The target is a zinc-finger transcription factor from Actinomycetes, possibly a single domain of it.

Target sequence: MMWLVECPLWDQGLVRPLLTEAGDIVLMCDSCTTVWCGPDDVESESYSQPAGPDWDTGCGSHVKPGTTKWADMDDVRKAGWGELEWHAG

Starting binder: NKRERLRRFLLEQKDVLRRNYEEMRRYFEENGIDVENIEVDADDAEQFFIWLFRQTLNMLKTIDEVEQQ

All structures and effects on binding described here are computed, and none has been measured.

## Round 1: R5Y, E23Q, Q55E

In the starting binder, R5 grazes target P8 and L9, E23 rests on target W55, and Q55 touches target T33 and hydrogen-bonds to the S31 backbone. Together, the changes are computed to be strongly unfavorable. Y5 meets target L9 and Q23 bonds to the target's G52 backbone, but E55 has no stable contact, and binder A45 loses its backbone bond to target G66. Glutamate's side chain cannot donate a hydrogen bond as glutamine's does, which may explain part of the loss. The starting design remains the current lead.

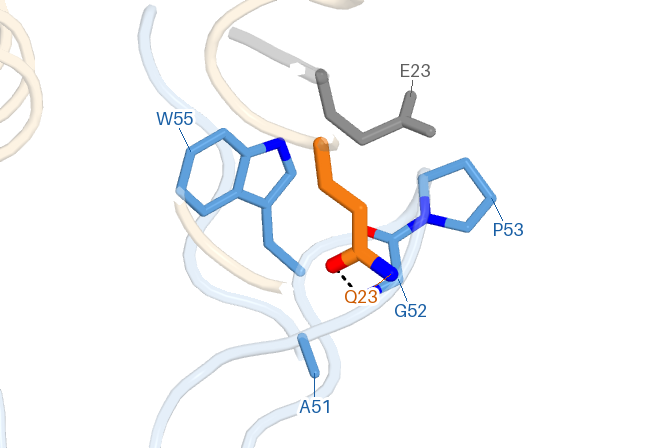
E23Q near target G52, P53 and W55, with the old side chain in gray, the new in orange and target residues in blue. Each close-up shows one of several predicted models, with close polar atoms joined by dashes; a bond that most other predictions lack is treated as absent in the text.

## Round 2: Y27H, F49Y, M59D

Binder Y27 lies against target P65, F49 against target W55, V63 and P65, and M59 against target W10, C32 and T33. This set is computed to be unfavorable. H27 lets go of the target, Y49 loses V63, and D59 only brushes its neighbors. Putting a charge in place of methionine probably suits this largely nonpolar patch poorly.

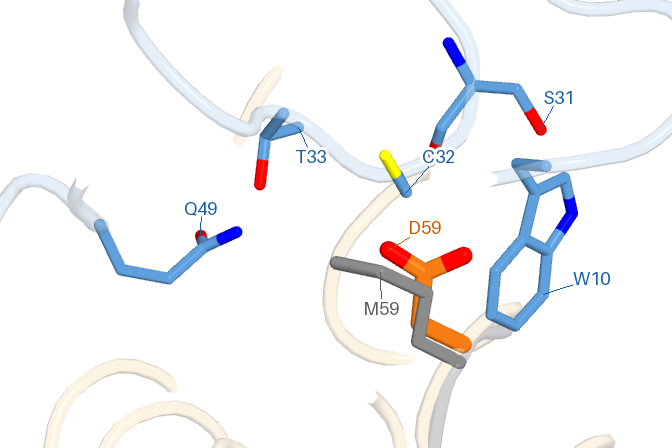
M59D beside target W10, C32 and T33.

## Round 3: Y27F, F49N

These two binder rings, one from each helix, share target P65, and F49 also reaches target W55 and V63. The computed effect is strongly unfavorable. F27 makes no lasting contact, N49 keeps only P65, and bonds to target G66 and S31 disappear. Asparagine is likely too small and polar to cover this hydrophobic surface.

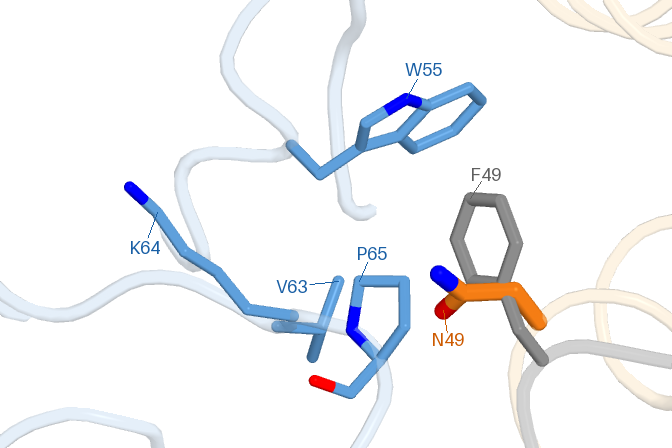
F49N with target W55, V63 and P65.

## Round 4: Q13A, D43Y

Q13, in the binder's first helix, touches target Q49, while D43, in its loop, touches target M1. The pair is computed to be highly unfavorable. The variant cannot be placed reliably on the target, so contacts offer no explanation.

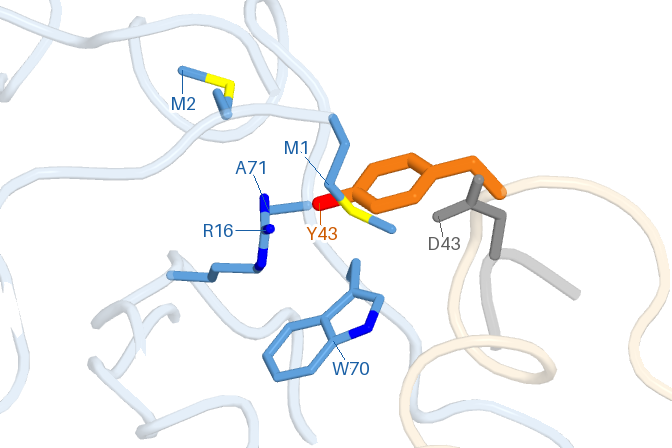
D43Y, overlaid on the earlier design's pose, near target M1, R16 and W70.

## Round 5: Q13N, D43E

The same binder positions, facing target Q49 and M1, now change in length by one carbon each. The result is computed to be favorable, and this variant becomes the current lead. N13 keeps Q49, which binder F9 now touches too, and E43 reaches target W70 as well as M1. Glutamate's extra reach plausibly helps, though the two changes are not tested separately.

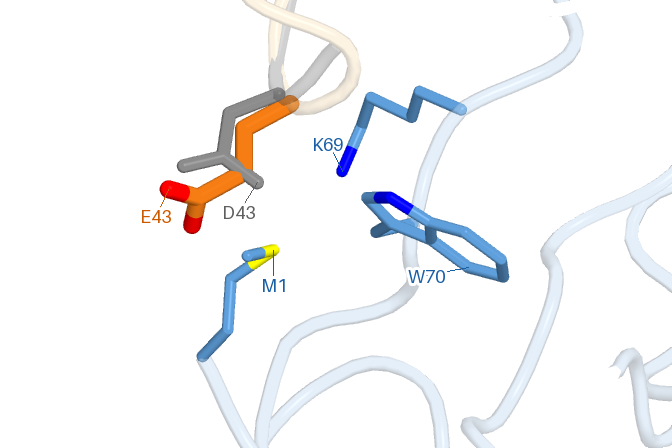
D43E beside target M1, K69 and W70.

## Round 6: L6N, F9S, F48I

Binder L6 contacts target W10, and F9 contacts target L9, C32 and Q49. In the second helix, F48 sits among target L18, T68, K69 and W70. Replacing all three is computed to be very unfavorable. No dependable bound structure emerges, perhaps because two separate patches lose hydrophobic surface at once.

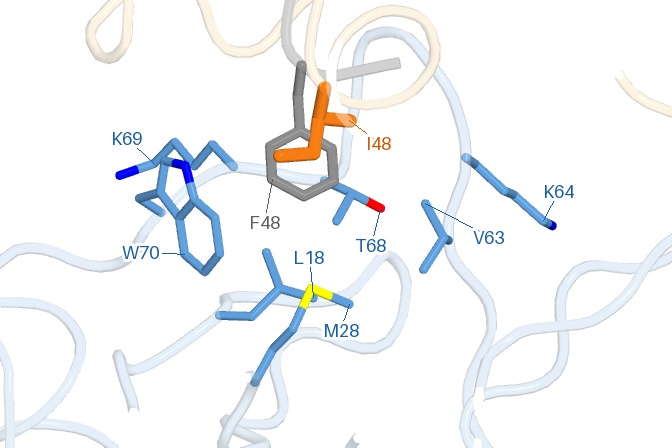
F48I among target L18, T68, K69 and W70.

## Round 7: A45G, E46R

In the binder's loop, A45 forms a backbone-to-backbone hydrogen bond with target G66 and nestles against G66, T67 and K69. Its neighbor E46 only skims G66. These changes are computed to be unfavorable by a wide margin. G45 and R46 hardly touch the target, and binder A42 loses its backbone bond to target W70. Glycine removes a methyl group and adds flexibility, which may loosen the loop.

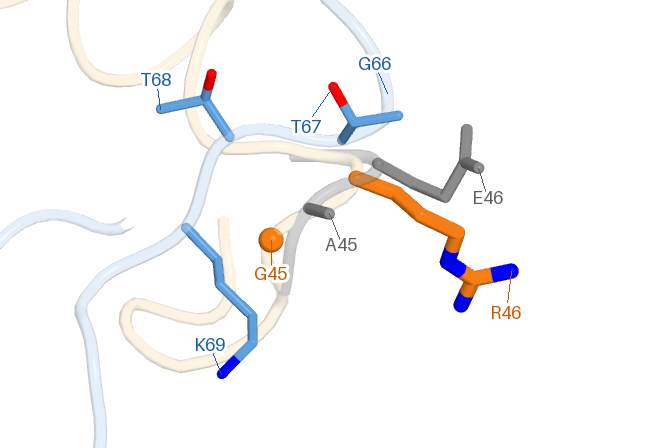
A45G and E46R alongside target G66 through K69.

## Round 8: R5I, E46Y

In the current lead, R5 hydrogen-bonds to the backbone of target P8, while E46 has only a glancing contact with target G66. The computed outcome is strongly unfavorable. The binder's placement is uncertain, so the cause is too, although isoleucine has no side-chain donor to replace arginine's.

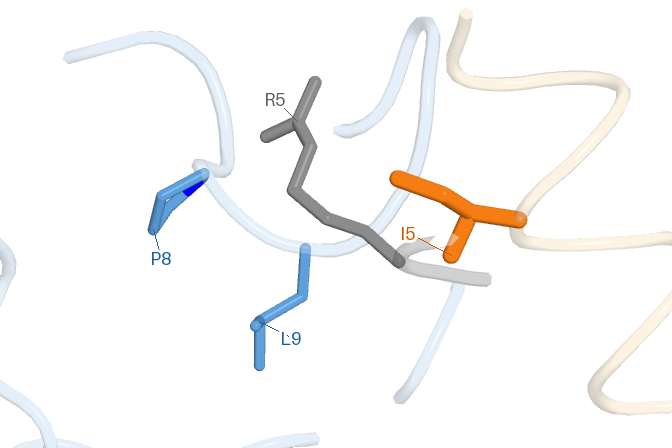
R5I, overlaid on the earlier design's pose, near target P8 and L9.

## Round 9: R5F, R19Y

Two arginines in the binder's first helix become aromatic: R5, bonded to target P8, and R19, which has no stable partner. This is computed to be very unfavorable, and again no reliable complex results. Changes at R5 have now accompanied three large setbacks, which suggests that arginine matters here, although it never changes alone.

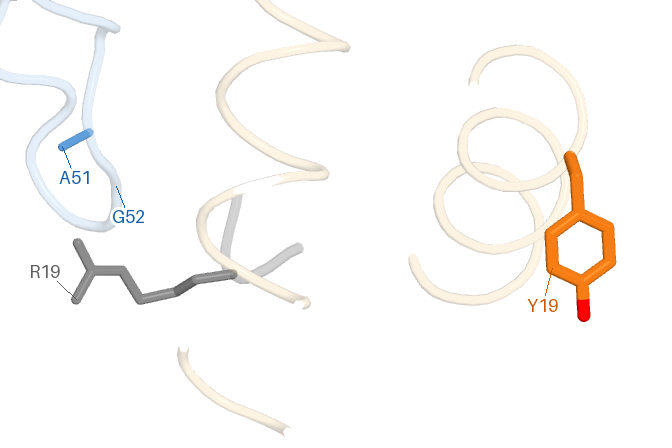
R19Y, overlaid on the earlier design's pose, near target A51 and G52.

## Round 10: A45T, F48T, Q55S

Binder A45 and Q55 bond to the target backbone at G66 and S31, while F48 occupies the site lined by target L18, T68, K69 and W70. The trio is computed to be highly unfavorable. T45 touches only K69, and S55 no longer bonds to S31. T48 gains a bond to the T68 backbone but gives up the ring's other partners. The new polar contact seems a poor trade for so much packing.

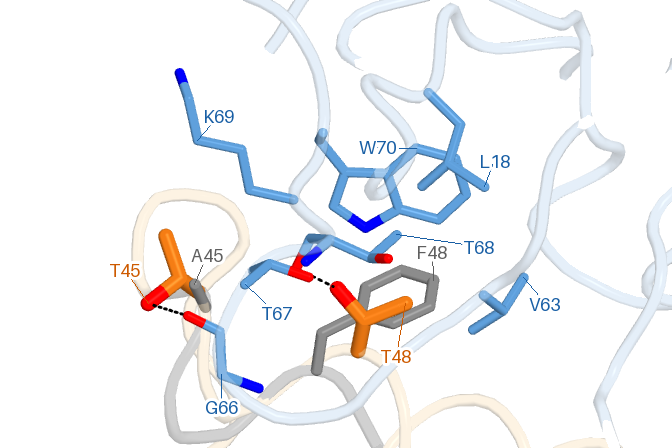
F48T and A45T with target L18, G66, T68, K69 and W70.

## Round 11: R19Q, A45P, W51F

Binder R19 has no steady partner, A45 bonds to target G66, and W51 spans target M28, D30, T33 and W70. The combination is computed to be unfavorable. Q19 gains a bond to the target's G52 backbone, and P45 keeps the G66 bond, presumably through its carbonyl, since proline has no backbone NH. However, F51 loses M28 and binder A42 loses its bond to target W70, so the smaller ring or a shifted loop could be responsible.

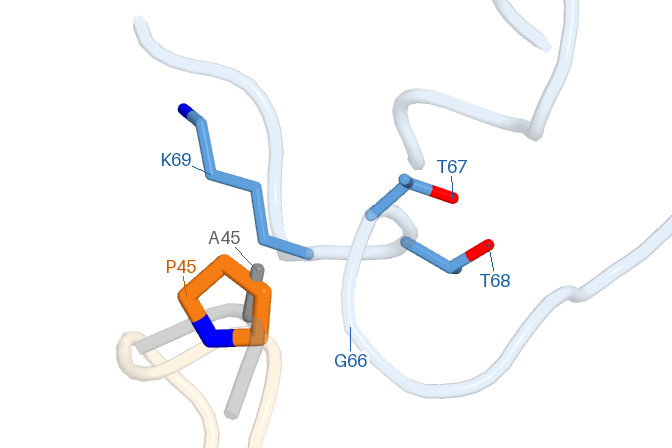
A45P against target G66 through K69.

## Round 12: A42P, F48L, W51F

All three binder residues touch target W70: A42 pairs with its backbone, while F48 and W51 also reach target L18 and M28, respectively. The changes are computed to be strongly unfavorable. P42 loses the backbone bond and contacts target M1, L48 loses target K69, and F51 loses target M28 and T33. Proline's missing NH may break the bond, while the smaller side chains likely thin the packing.

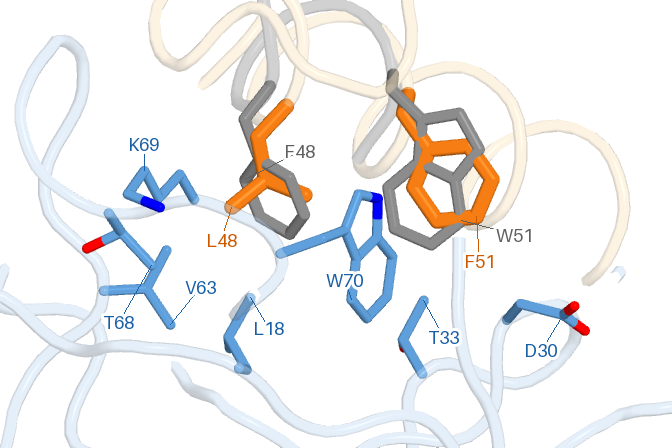
F48L and W51F near target L18, D30, T33 and W70.

## Round 13: L10A, E43P, W51Q

Binder L10 leans on target W10, E43 on target M1 and W70, and W51 on target M28, D30, T33 and W70. The computed effect is unfavorable. A10 and P43 make no sustained contact, and Q51 keeps only W70, now with a hydrogen bond. As in round 10, an added bond apparently fails to repay lost packing.

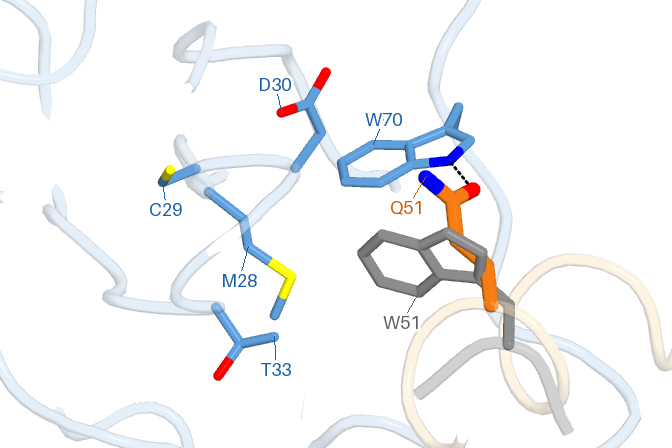
W51Q with target M28, D30, T33 and W70.

## Round 14: E43R, L52I

Binder E43 touches target M1 and W70, and L52 touches target T33. This pair is computed to be unfavorable. R43 retains only M1, and I52 adds target M28 as binder W51 loses it. The charge reversal may sit poorly near target K69, or the branched isoleucine may disturb its neighbor.

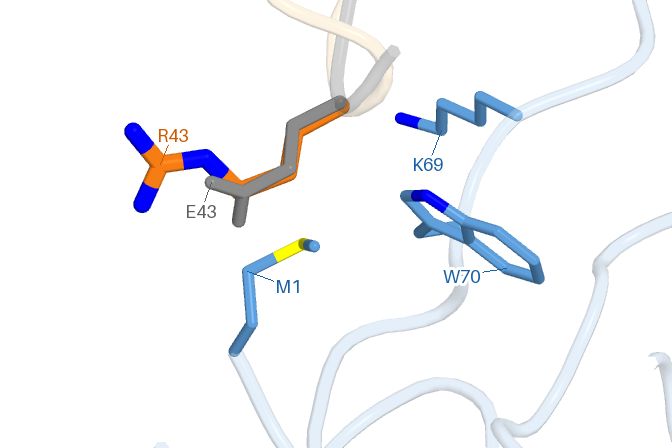
E43R beside target M1, K69 and W70.

## Round 15: N20W, A42Y

Binder N20 bonds to the target backbone at P50 and G52 and touches target W55, while A42 pairs with the backbone of target W70. Enlarging both is computed to be very unfavorable. W20 lies against target P50, A51 and W55, and Y42 against target M1, but those hydrogen bonds are gone. Both sites probably depend more on bonding geometry than on bulk.

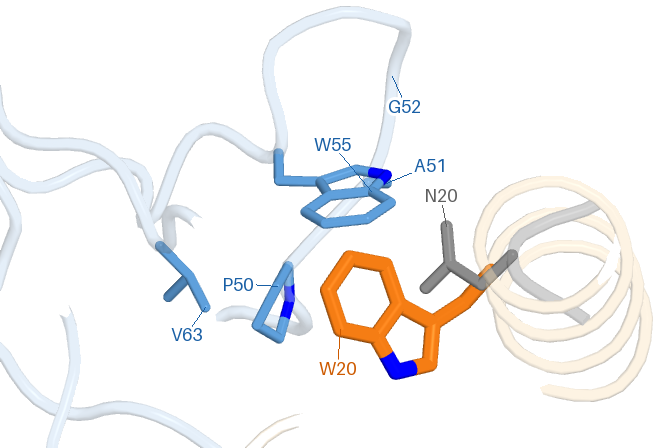
N20W near target P50, A51, G52 and W55.

## Round 16: L17Y, E23Y, Q55R

Binder L17 touches target Q49, E23 rests on target P53 and W55, and Q55 bonds to target S31 and touches T33. The set is computed to be favorable and becomes the current lead. Y17 keeps its packing while adding hydrogen bonds to target Q49 and the C32 backbone. Y23 covers target G52, P53 and W55, and R55 preserves the S31 backbone bond while packing on S31 instead of T33. The gain plausibly comes from extending contacts while keeping existing bonds, though no single change can be credited.

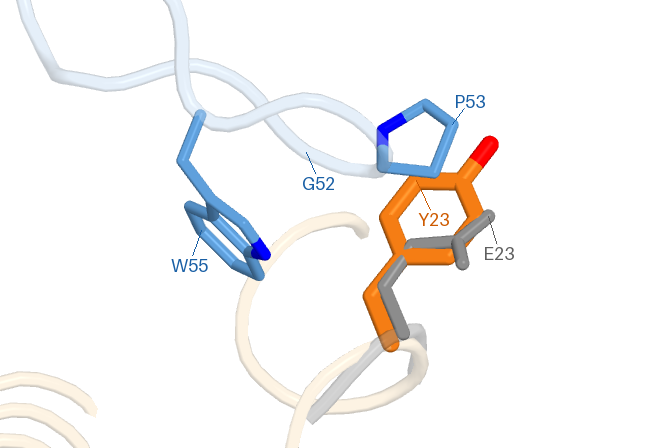
E23Y against target G52, P53 and W55.

## What the target wants

The best design overall comes from round 16 and carries Q13N, L17Y, E23Y, D43E and Q55R. Relative to the start, it is computed to be far more favorable.

Final binder: NKRERLRRFLLENKDVYRRNYEYMRRYFEENGIDVENIEVDAEDAEQFFIWLFRRTLNMLKTIDEVEQQ

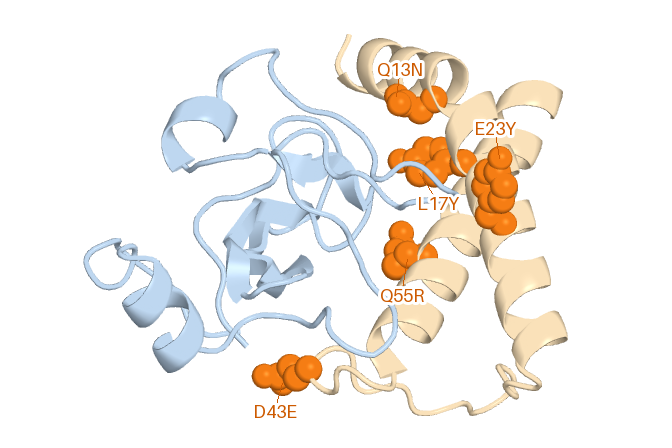
The final complex, with the target in pale blue, the binder in pale orange and side chains that differ from the start as orange spheres.

Because changes always come in groups, preferences at single positions are inferences. The predictions favor large hydrophobic side chains on three patches: binder L6, F9, L10 and M59 around target W10; binder Y23, M24, Y27 and F49 over target W55 and P65; and binder F48 and W51 around target W70.

They also favor hydrogen bonds to the target's backbone, made by binder R5 to P8, Y17 to C32, N20 to P50 and G52, and a long donor, glutamine or arginine, at 55 to S31. In the binder's loop, they prefer alanines at 42 and 45, paired with target W70 and G66. Glutamate at 43 is favored together with asparagine at 13.

The predictions argue against shrinking the binder's aromatics at 48, 49 and 51, placing acids at 55 or 59, replacing R5 or N20 with hydrophobic bulk, and disturbing the loop alanines. New hydrogen bonds are expected to help most when the surrounding packing survives.